# Designing a minibinder for an XRE family regulator

The target is a transcriptional regulator of the XRE family from the Terrabacteria group, possibly a single domain of the full protein.

Target sequence: MKDLRKLLGIRIKELRQELNMTQEQLAEIANIDIRTISNAECGATFPSKCLIDIADALKVKLPELFDFEHLKYDDTQKIEYIIEKLPSLTPQEIETVFRVVKAMR

The site includes the target's N-terminus (M1 to L7), a stretch from F46 to I52, and a mostly helical region from L62 to K72. It mixes hydrophobic side chains with charged ones such as D3, K49, E64 and D67. The 92-residue binder meets it with helix 1 and strands 5 and 6.

Starting binder: MFEIEFLSDNIARIDIETDSEEELFEYISAVRRFLRFLGEGEGGTITLPLTDRTIELTIPPVEIVDAEADVTEEDGVVTITIEIEIRPLPPQ

The two are predicted to dock like this:
Amino acid sequence: MKDLRKLLGIRIKELRQELNMTQEQLAEIANIDIRTISNAECGATFPSKCLIDIADALKVKLPELFDFEHLKYDDTQKIEYIIEKLPSLTPQEIETVFRVVKAMR
Amino acid sequence: MFEIEFLSDNIARIDIETDSEEELFEYISAVRRFLRFLGEGEGGTITLPLTDRTIELTIPPVEIVDAEADVTEEDGVVTITIEIEIRPLPPQ
Repeated sequence: MKDLRKLLGIRIKELRQELNMTQEQLAEIANIDIRTISNAECGATFPSKCLIDIADALKVKLPELFDFEHLKYDDTQKIEYIIEKLPSLTPQEIETVFRVVKAMR
Repeated sequence: MFEIEFLSDNIARIDIETDSEEELFEYISAVRRFLRFLGEGEGGTITLPLTDRTIELTIPPVEIVDAEADVTEEDGVVTITIEIEIRPLPPQ
């Protein structure tokens, strides 16, 4: 069973990295001890009283911290989902997917 | 177990207890939808479908002021308590 602390930690790290922030920078912006950020990201603790401050520093609303749906799938399962959905896409949607994948090589 | 209770005009409480990974993700998805609804600040009725039941809540326009959560796991059972401080918004 996946631990909620670990799921939240992964999500915080994802959002921080999308902004190209270090843990020190996130801690500074959120006005939170860096140990709190590092312990939260590794799943050692749950940042019980800092959720709003962390969300604000990451430029998201609180529900985005709990967006774990993509974390329950491994790469194989994600590939299977994509393959299953491709035939139902419109030509415009197919073009978008093609361009994104091609840009990633 | 998944329960949402308004303890006052300013405090909402969510209680979760489960030993199932599938239930845990279902309940967390319901929490996310609930929080999104609150954060929109429009008020109204939200429906939260779960596998065995549907929760329907009518909520006035509010804003989220703070959120605090407690998470424990013992003998494979995850227990989560979330308390959300809310503040009524004036009509829009």

All structures and effects on binding described here are computed, and none is measured. Each variant is built on, and compared with, the best design so far, called the parent sequence.

## F25→Q

This helix 1 mutation is predicted to impair binding. The binder's F25 rests against target L7 and K72, whereas with glutamine the model cannot place the binder reliably. A polar amide is probably a poor substitute for a broad ring against these aliphatic surfaces. F25 stays.

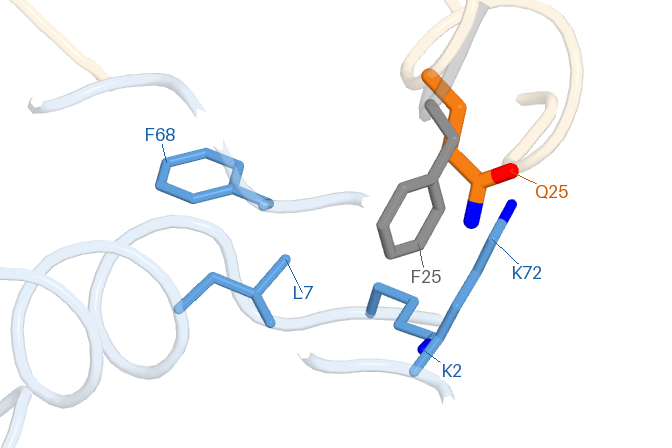
F25→Q near target K2, L7, F68 and K72, with the old side chain gray, the new one orange and the target's residues blue. These views use one predicted model apiece and draw its polar contacts as dashes; a bond that most other predictions lack is treated as absent in the text.

## I28→M

Computed binding goes up with methionine at this helix 1 position. Isoleucine touches only target F68, while methionine also reaches L4 and F66. Its longer, unbranched side chain seems to fit this hydrophobic cluster better. Nearby, binder F25 gains target L71, and binder L24 loses target M1. The variant becomes the parent sequence.

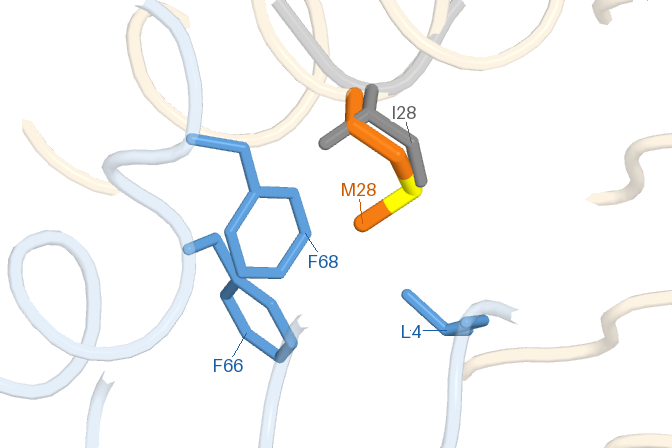
I28→M with target L4, F66 and F68.

## D19→N, L24→F and M28→H

The triple variant scores far below the parent sequence and is discarded. Loop position 19 only grazes target M1 either way. In helix 1, F24 sits more firmly against target L4 and L7 than leucine does, but H28 keeps only F68, giving up L4 and F66. Binder E21 and F25 also lose target M1 and L71, respectively. A polar imidazole in the hydrophobic cluster is a plausible cause, though it is not tested alone.

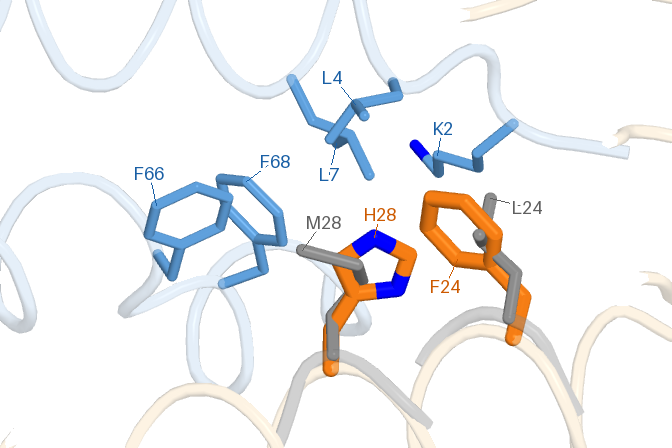
M28→H and L24→F with target K2, L4, L7, F66 and F68.

## I64→V and E68→Y

These strand 5 mutations are together predicted to be neutral. Position 64 merely brushes target I52 with either side chain. Tyrosine at 68 keeps target K49 and adds S48, and binder A67 picks up target I52. The extra contacts bring no evident advantage, and neither mutation is kept.

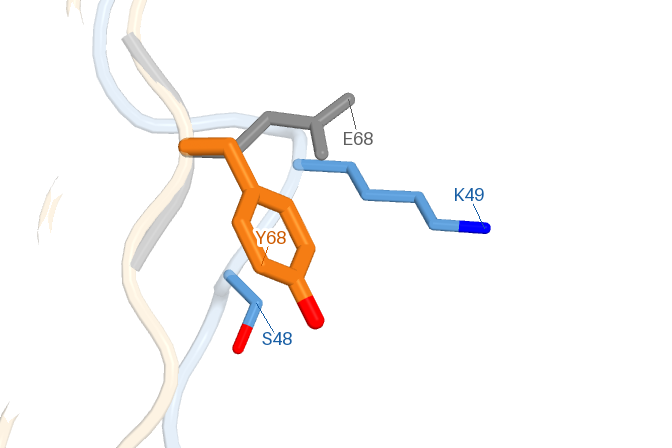
E68→Y with target S48 and K49.

## R53→Q

The variant ranks about level with the parent sequence. Binder position 53, on strand 4, has no lasting contact with the target as either residue, which probably explains why removing its charge matters little. R53 is retained.

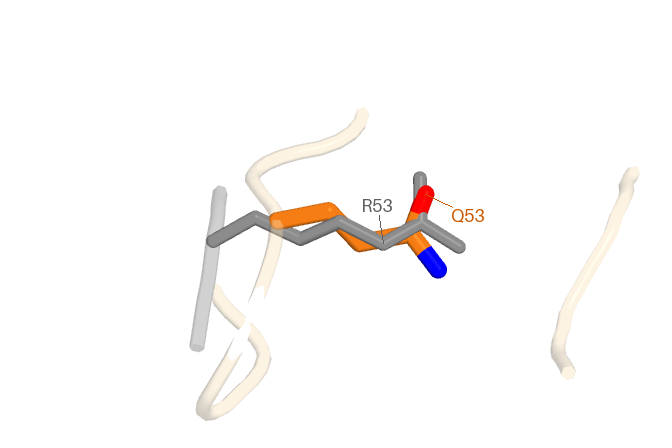
R53→Q, with no target residue close enough to be drawn.

## L24→Q and R32→K

This helix 1 pair is predicted to improve binding. L24 only skims target K2, L4 and L7, whereas glutamine makes a hydrogen bond to the K2 backbone. Lysine at 32 preserves arginine's contacts with target P63, F66 and D67, including the D67 salt bridge, but loses a salt bridge to E64. The new hydrogen bond may help, though the two effects cannot be separated. Both mutations enter the parent sequence.

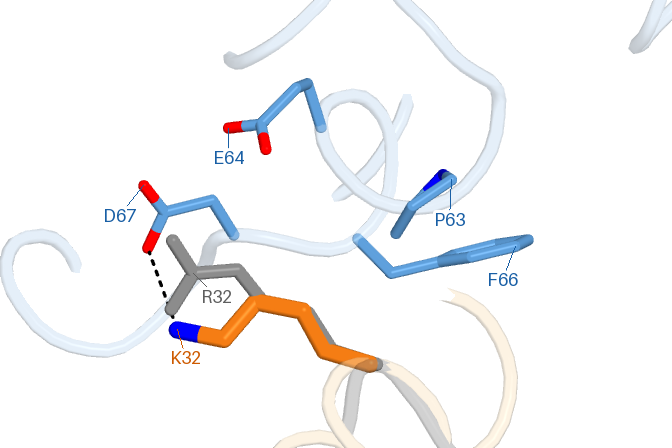
R32→K with target P63, E64, F66 and D67.

## Q24→A and E68→S

Computed binding goes down sharply. Alanine at 24 cannot hydrogen-bond through its side chain and has no regular target partner. On strand 5, serine replaces glutamate's contact with target K49 by glancing approaches to S48, K49 and L51. Binder A67 gains target I52, but this apparently cannot offset shortening two interface side chains. The parent sequence stands.

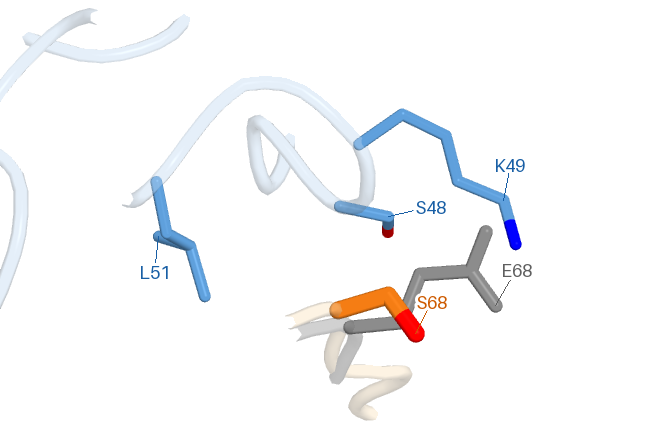
E68→S with target S48, K49 and L51.

## E21→D, E68→D and E73→A

This combination ranks worse and is set aside. In helix 1, position 21 still touches target M1. On strand 5, D68 forms a salt bridge with target K49, and A73 removes a negative charge near target D3, leaving light contact with D3 and R5. Both changes look electrostatically favorable, yet backbone hydrogen bonds disappear between binder A69 and target S48, and between binder V71 and target R5. The strand's alignment may matter more than the improved charges.

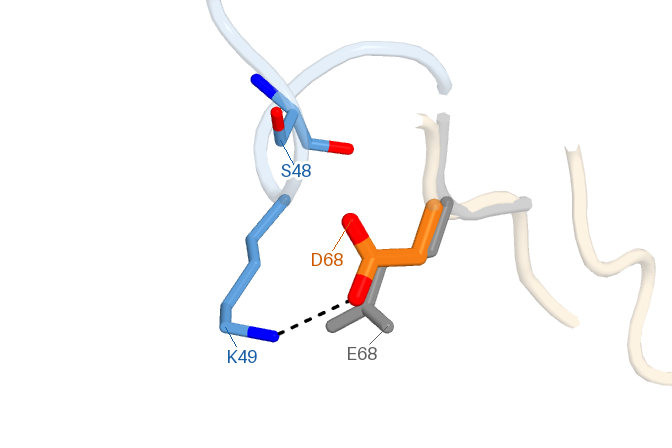
E68→D with target S48 and K49.

## Q24→L, S29→G and V78→E

The variant scores above the parent sequence and replaces it. Leucine at 24 gives up the hydrogen bond to target K2 and lies against D3 and L7, while binder E21 now bonds to the K2 backbone. Position 29, also in helix 1, stays clear of the target.

On strand 6, V78 touches target M1, whereas glutamate contacts D3 and hydrogen-bonds to the L4 backbone. This puts two negative charges close together, although the similar clash between binder E73 and target D3 disappears. A better fit around the target's N-terminus may explain the gain, but no single mutation can be credited.

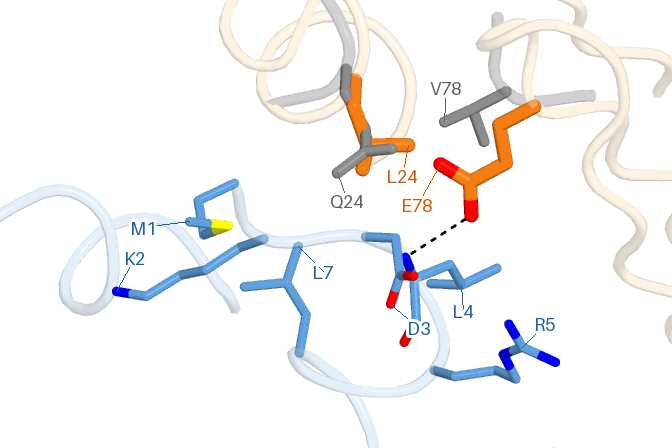
Q24→L and V78→E with target M1, K2, D3, L4, R5 and L7.

## L35→Q

Glutamine at this helix 1 position is predicted to be strongly deleterious. Leucine nestles against target L62, P63 and F66, and without it no dependable complex emerges. This nonpolar patch probably offers an amide little to compensate for the water it must shed. L35 remains.

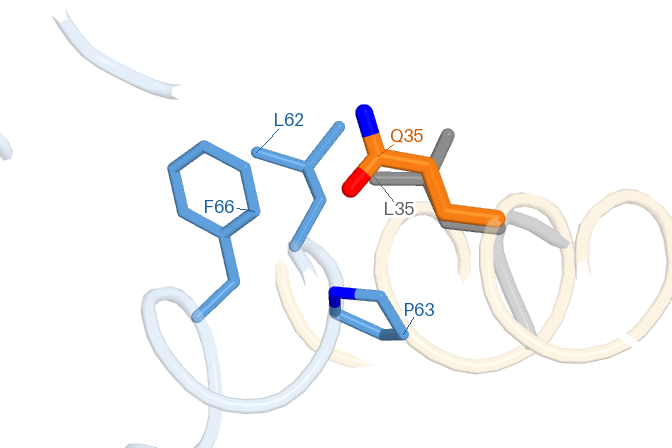
L35→Q laid onto the parent's pose, with target L62, P63 and F66.

## E68→F, A69→N and E78→Y

Together these mutations rank far worse and are dropped. F68 contacts target S48 and K49, as tyrosine did in a neutral variant. N69 keeps target F46 and the backbone pairing with S48, but loses alanine's additional hydrogen bond to S48. Y78 touches target M1 and D3 without bonding to the L4 backbone, and binder L24 loses D3 and L7. The losses around positions 69 and 78 are the likelier causes.

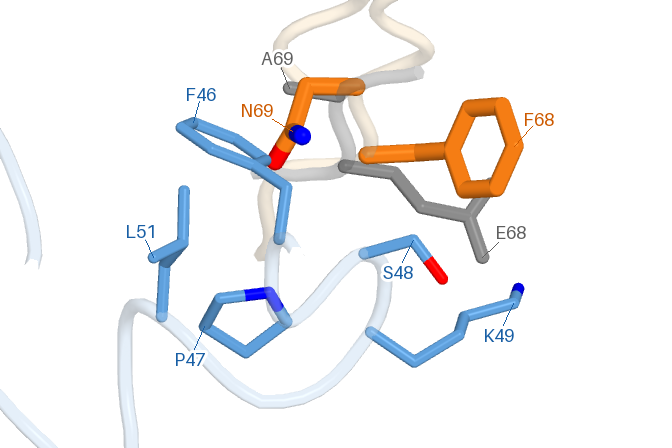
A69→N and E68→F with target F46, P47, S48, K49 and L51.

## L35→Q and E78→R

This pair scores far below the parent sequence, which is kept. The binder has no well-defined placement, so neither position 35's hydrophobic contacts nor position 78's bond to target L4 can be traced. Arginine might complement target D3, but L35→Q is already highly damaging alone, so the variant says little about charge reversal at 78.

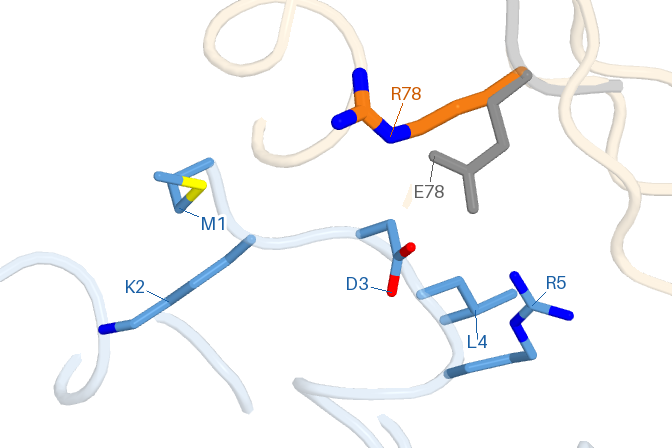
E78→R laid onto the parent's pose, with target M1, K2, D3, L4 and R5.

## M28→E

Computed binding falls steeply with this mutation. Methionine fits among target L4, F66 and F68, while glutamate leaves the binding geometry uncertain. Although similar in length, it would bury a charge among nonpolar groups, which is the likely cost. M28 stays.

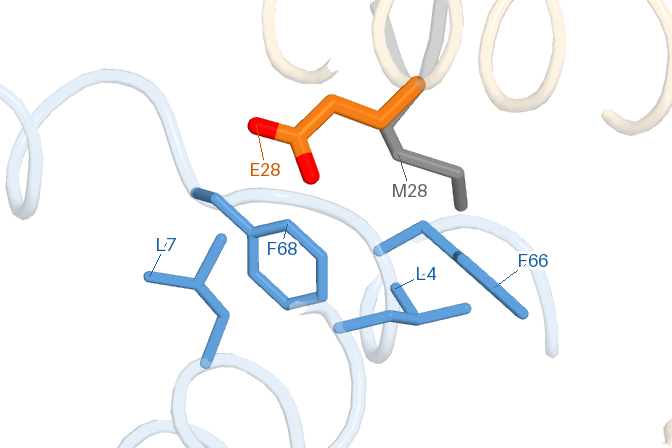
M28→E with target L4, L7, F66 and F68.

## K32→H, L35→Y and A69→D

The three mutations are predicted to impair binding severely and are not adopted. No reliable arrangement of the complex is found, so explanations are tentative. Histidine is shorter than lysine and mostly uncharged, making it a weak partner for target D67. Tyrosine brings bulk and a hydroxyl to the patch at target L62, P63 and F66. Aspartate adds charge beside target F46, where the binder strand pairs with S48.

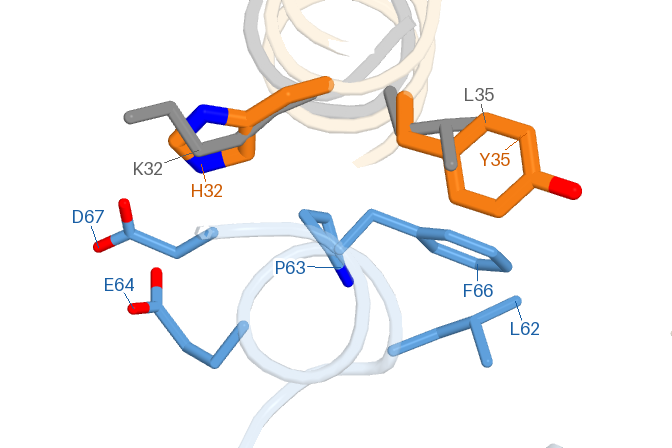
K32→H and L35→Y with target L62, P63, E64, F66 and D67.

## L24→E, L35→E and I64→M

This variant ranks far worse, leaving the parent sequence unchanged. The model settles on no clear docking. Glutamate at 24 would face acidic D3 and nonpolar L7 on the target, and at 35 it would charge the hydrophobic contact with L62, P63 and F66. Either could be costly. Binder I64 only grazes target I52 and L62, so its replacement seems a less likely cause.

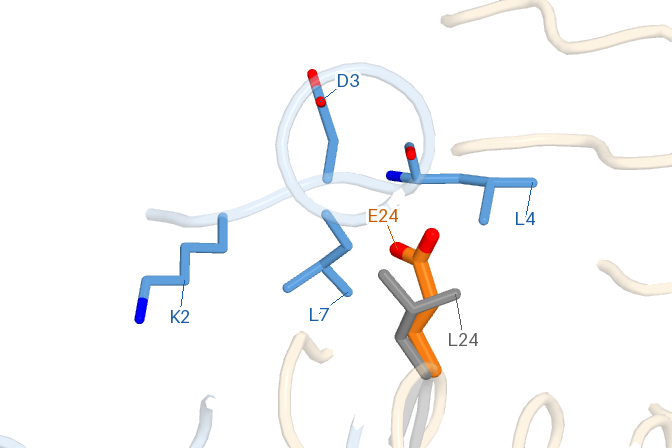
L24→E laid onto the parent's pose, with target K2, D3, L4 and L7.

## E21→Q

Computed binding is essentially unchanged. In helix 1, glutamate hydrogen-bonds to the backbone of target K2. Glutamine does too, adding a bond to the M1 backbone and side-chain contact with both residues. A negative charge thus appears unnecessary here, and the added contacts give no clear benefit. E21 is kept.

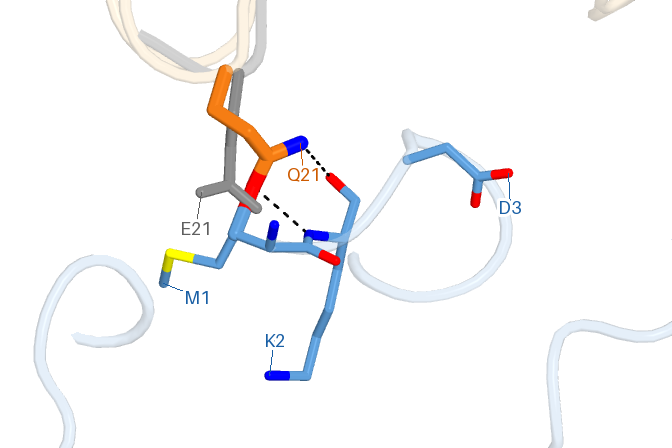
E21→Q with target M1, K2 and D3.

## The final design

The best design carries I28→M, S29→G, R32→K and V78→E, with position 24 back at leucine. It scores far above the starting binder, and its interface is predicted with confidence.

Final binder: MFEIEFLSDNIARIDIETDSEEELFEYMGAVKRFLRFLGEGEGGTITLPLTDRTIELTIPPVEIVDAEADVTEEDGVETITIEIEIRPLPPQ

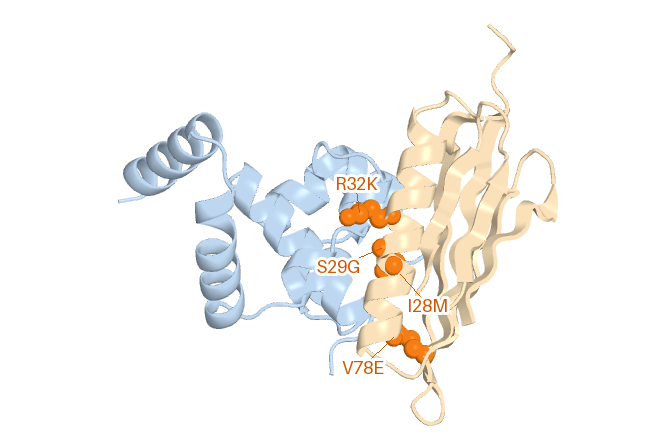
The whole final complex, with the target pale blue, the binder pale orange and side chains that differ from the start as orange spheres.

## What this target wants from a binder

Above all, the predictions favor a hydrophobic face on binder helix 1. F25 covers target L7, F68, L71 and K72; a long, flexible M28 reaches L4, F66 and F68; and L35 meets L62, P63 and F66. Single mutations argue against polar or charged side chains at these positions. Beside this face, binder K32 and R36 supply positive partners for target D67 and E64.

On the strands, the modelled interface uses a small A69 whose backbone pairs with target S48, with nonpolar V71 and I80 against target L4. At the target's N-terminus, binder E21 and E78 hydrogen-bond to the backbone, and leucine or glutamine at 24 both appear in improved designs. Evidence for positions 24, 32, 69 and 78 comes only from combined mutations.

Overall, the predictions favor keeping the hydrophobic face and the strand pairing intact, and avoiding changes that gain a peripheral contact or salt bridge at their expense.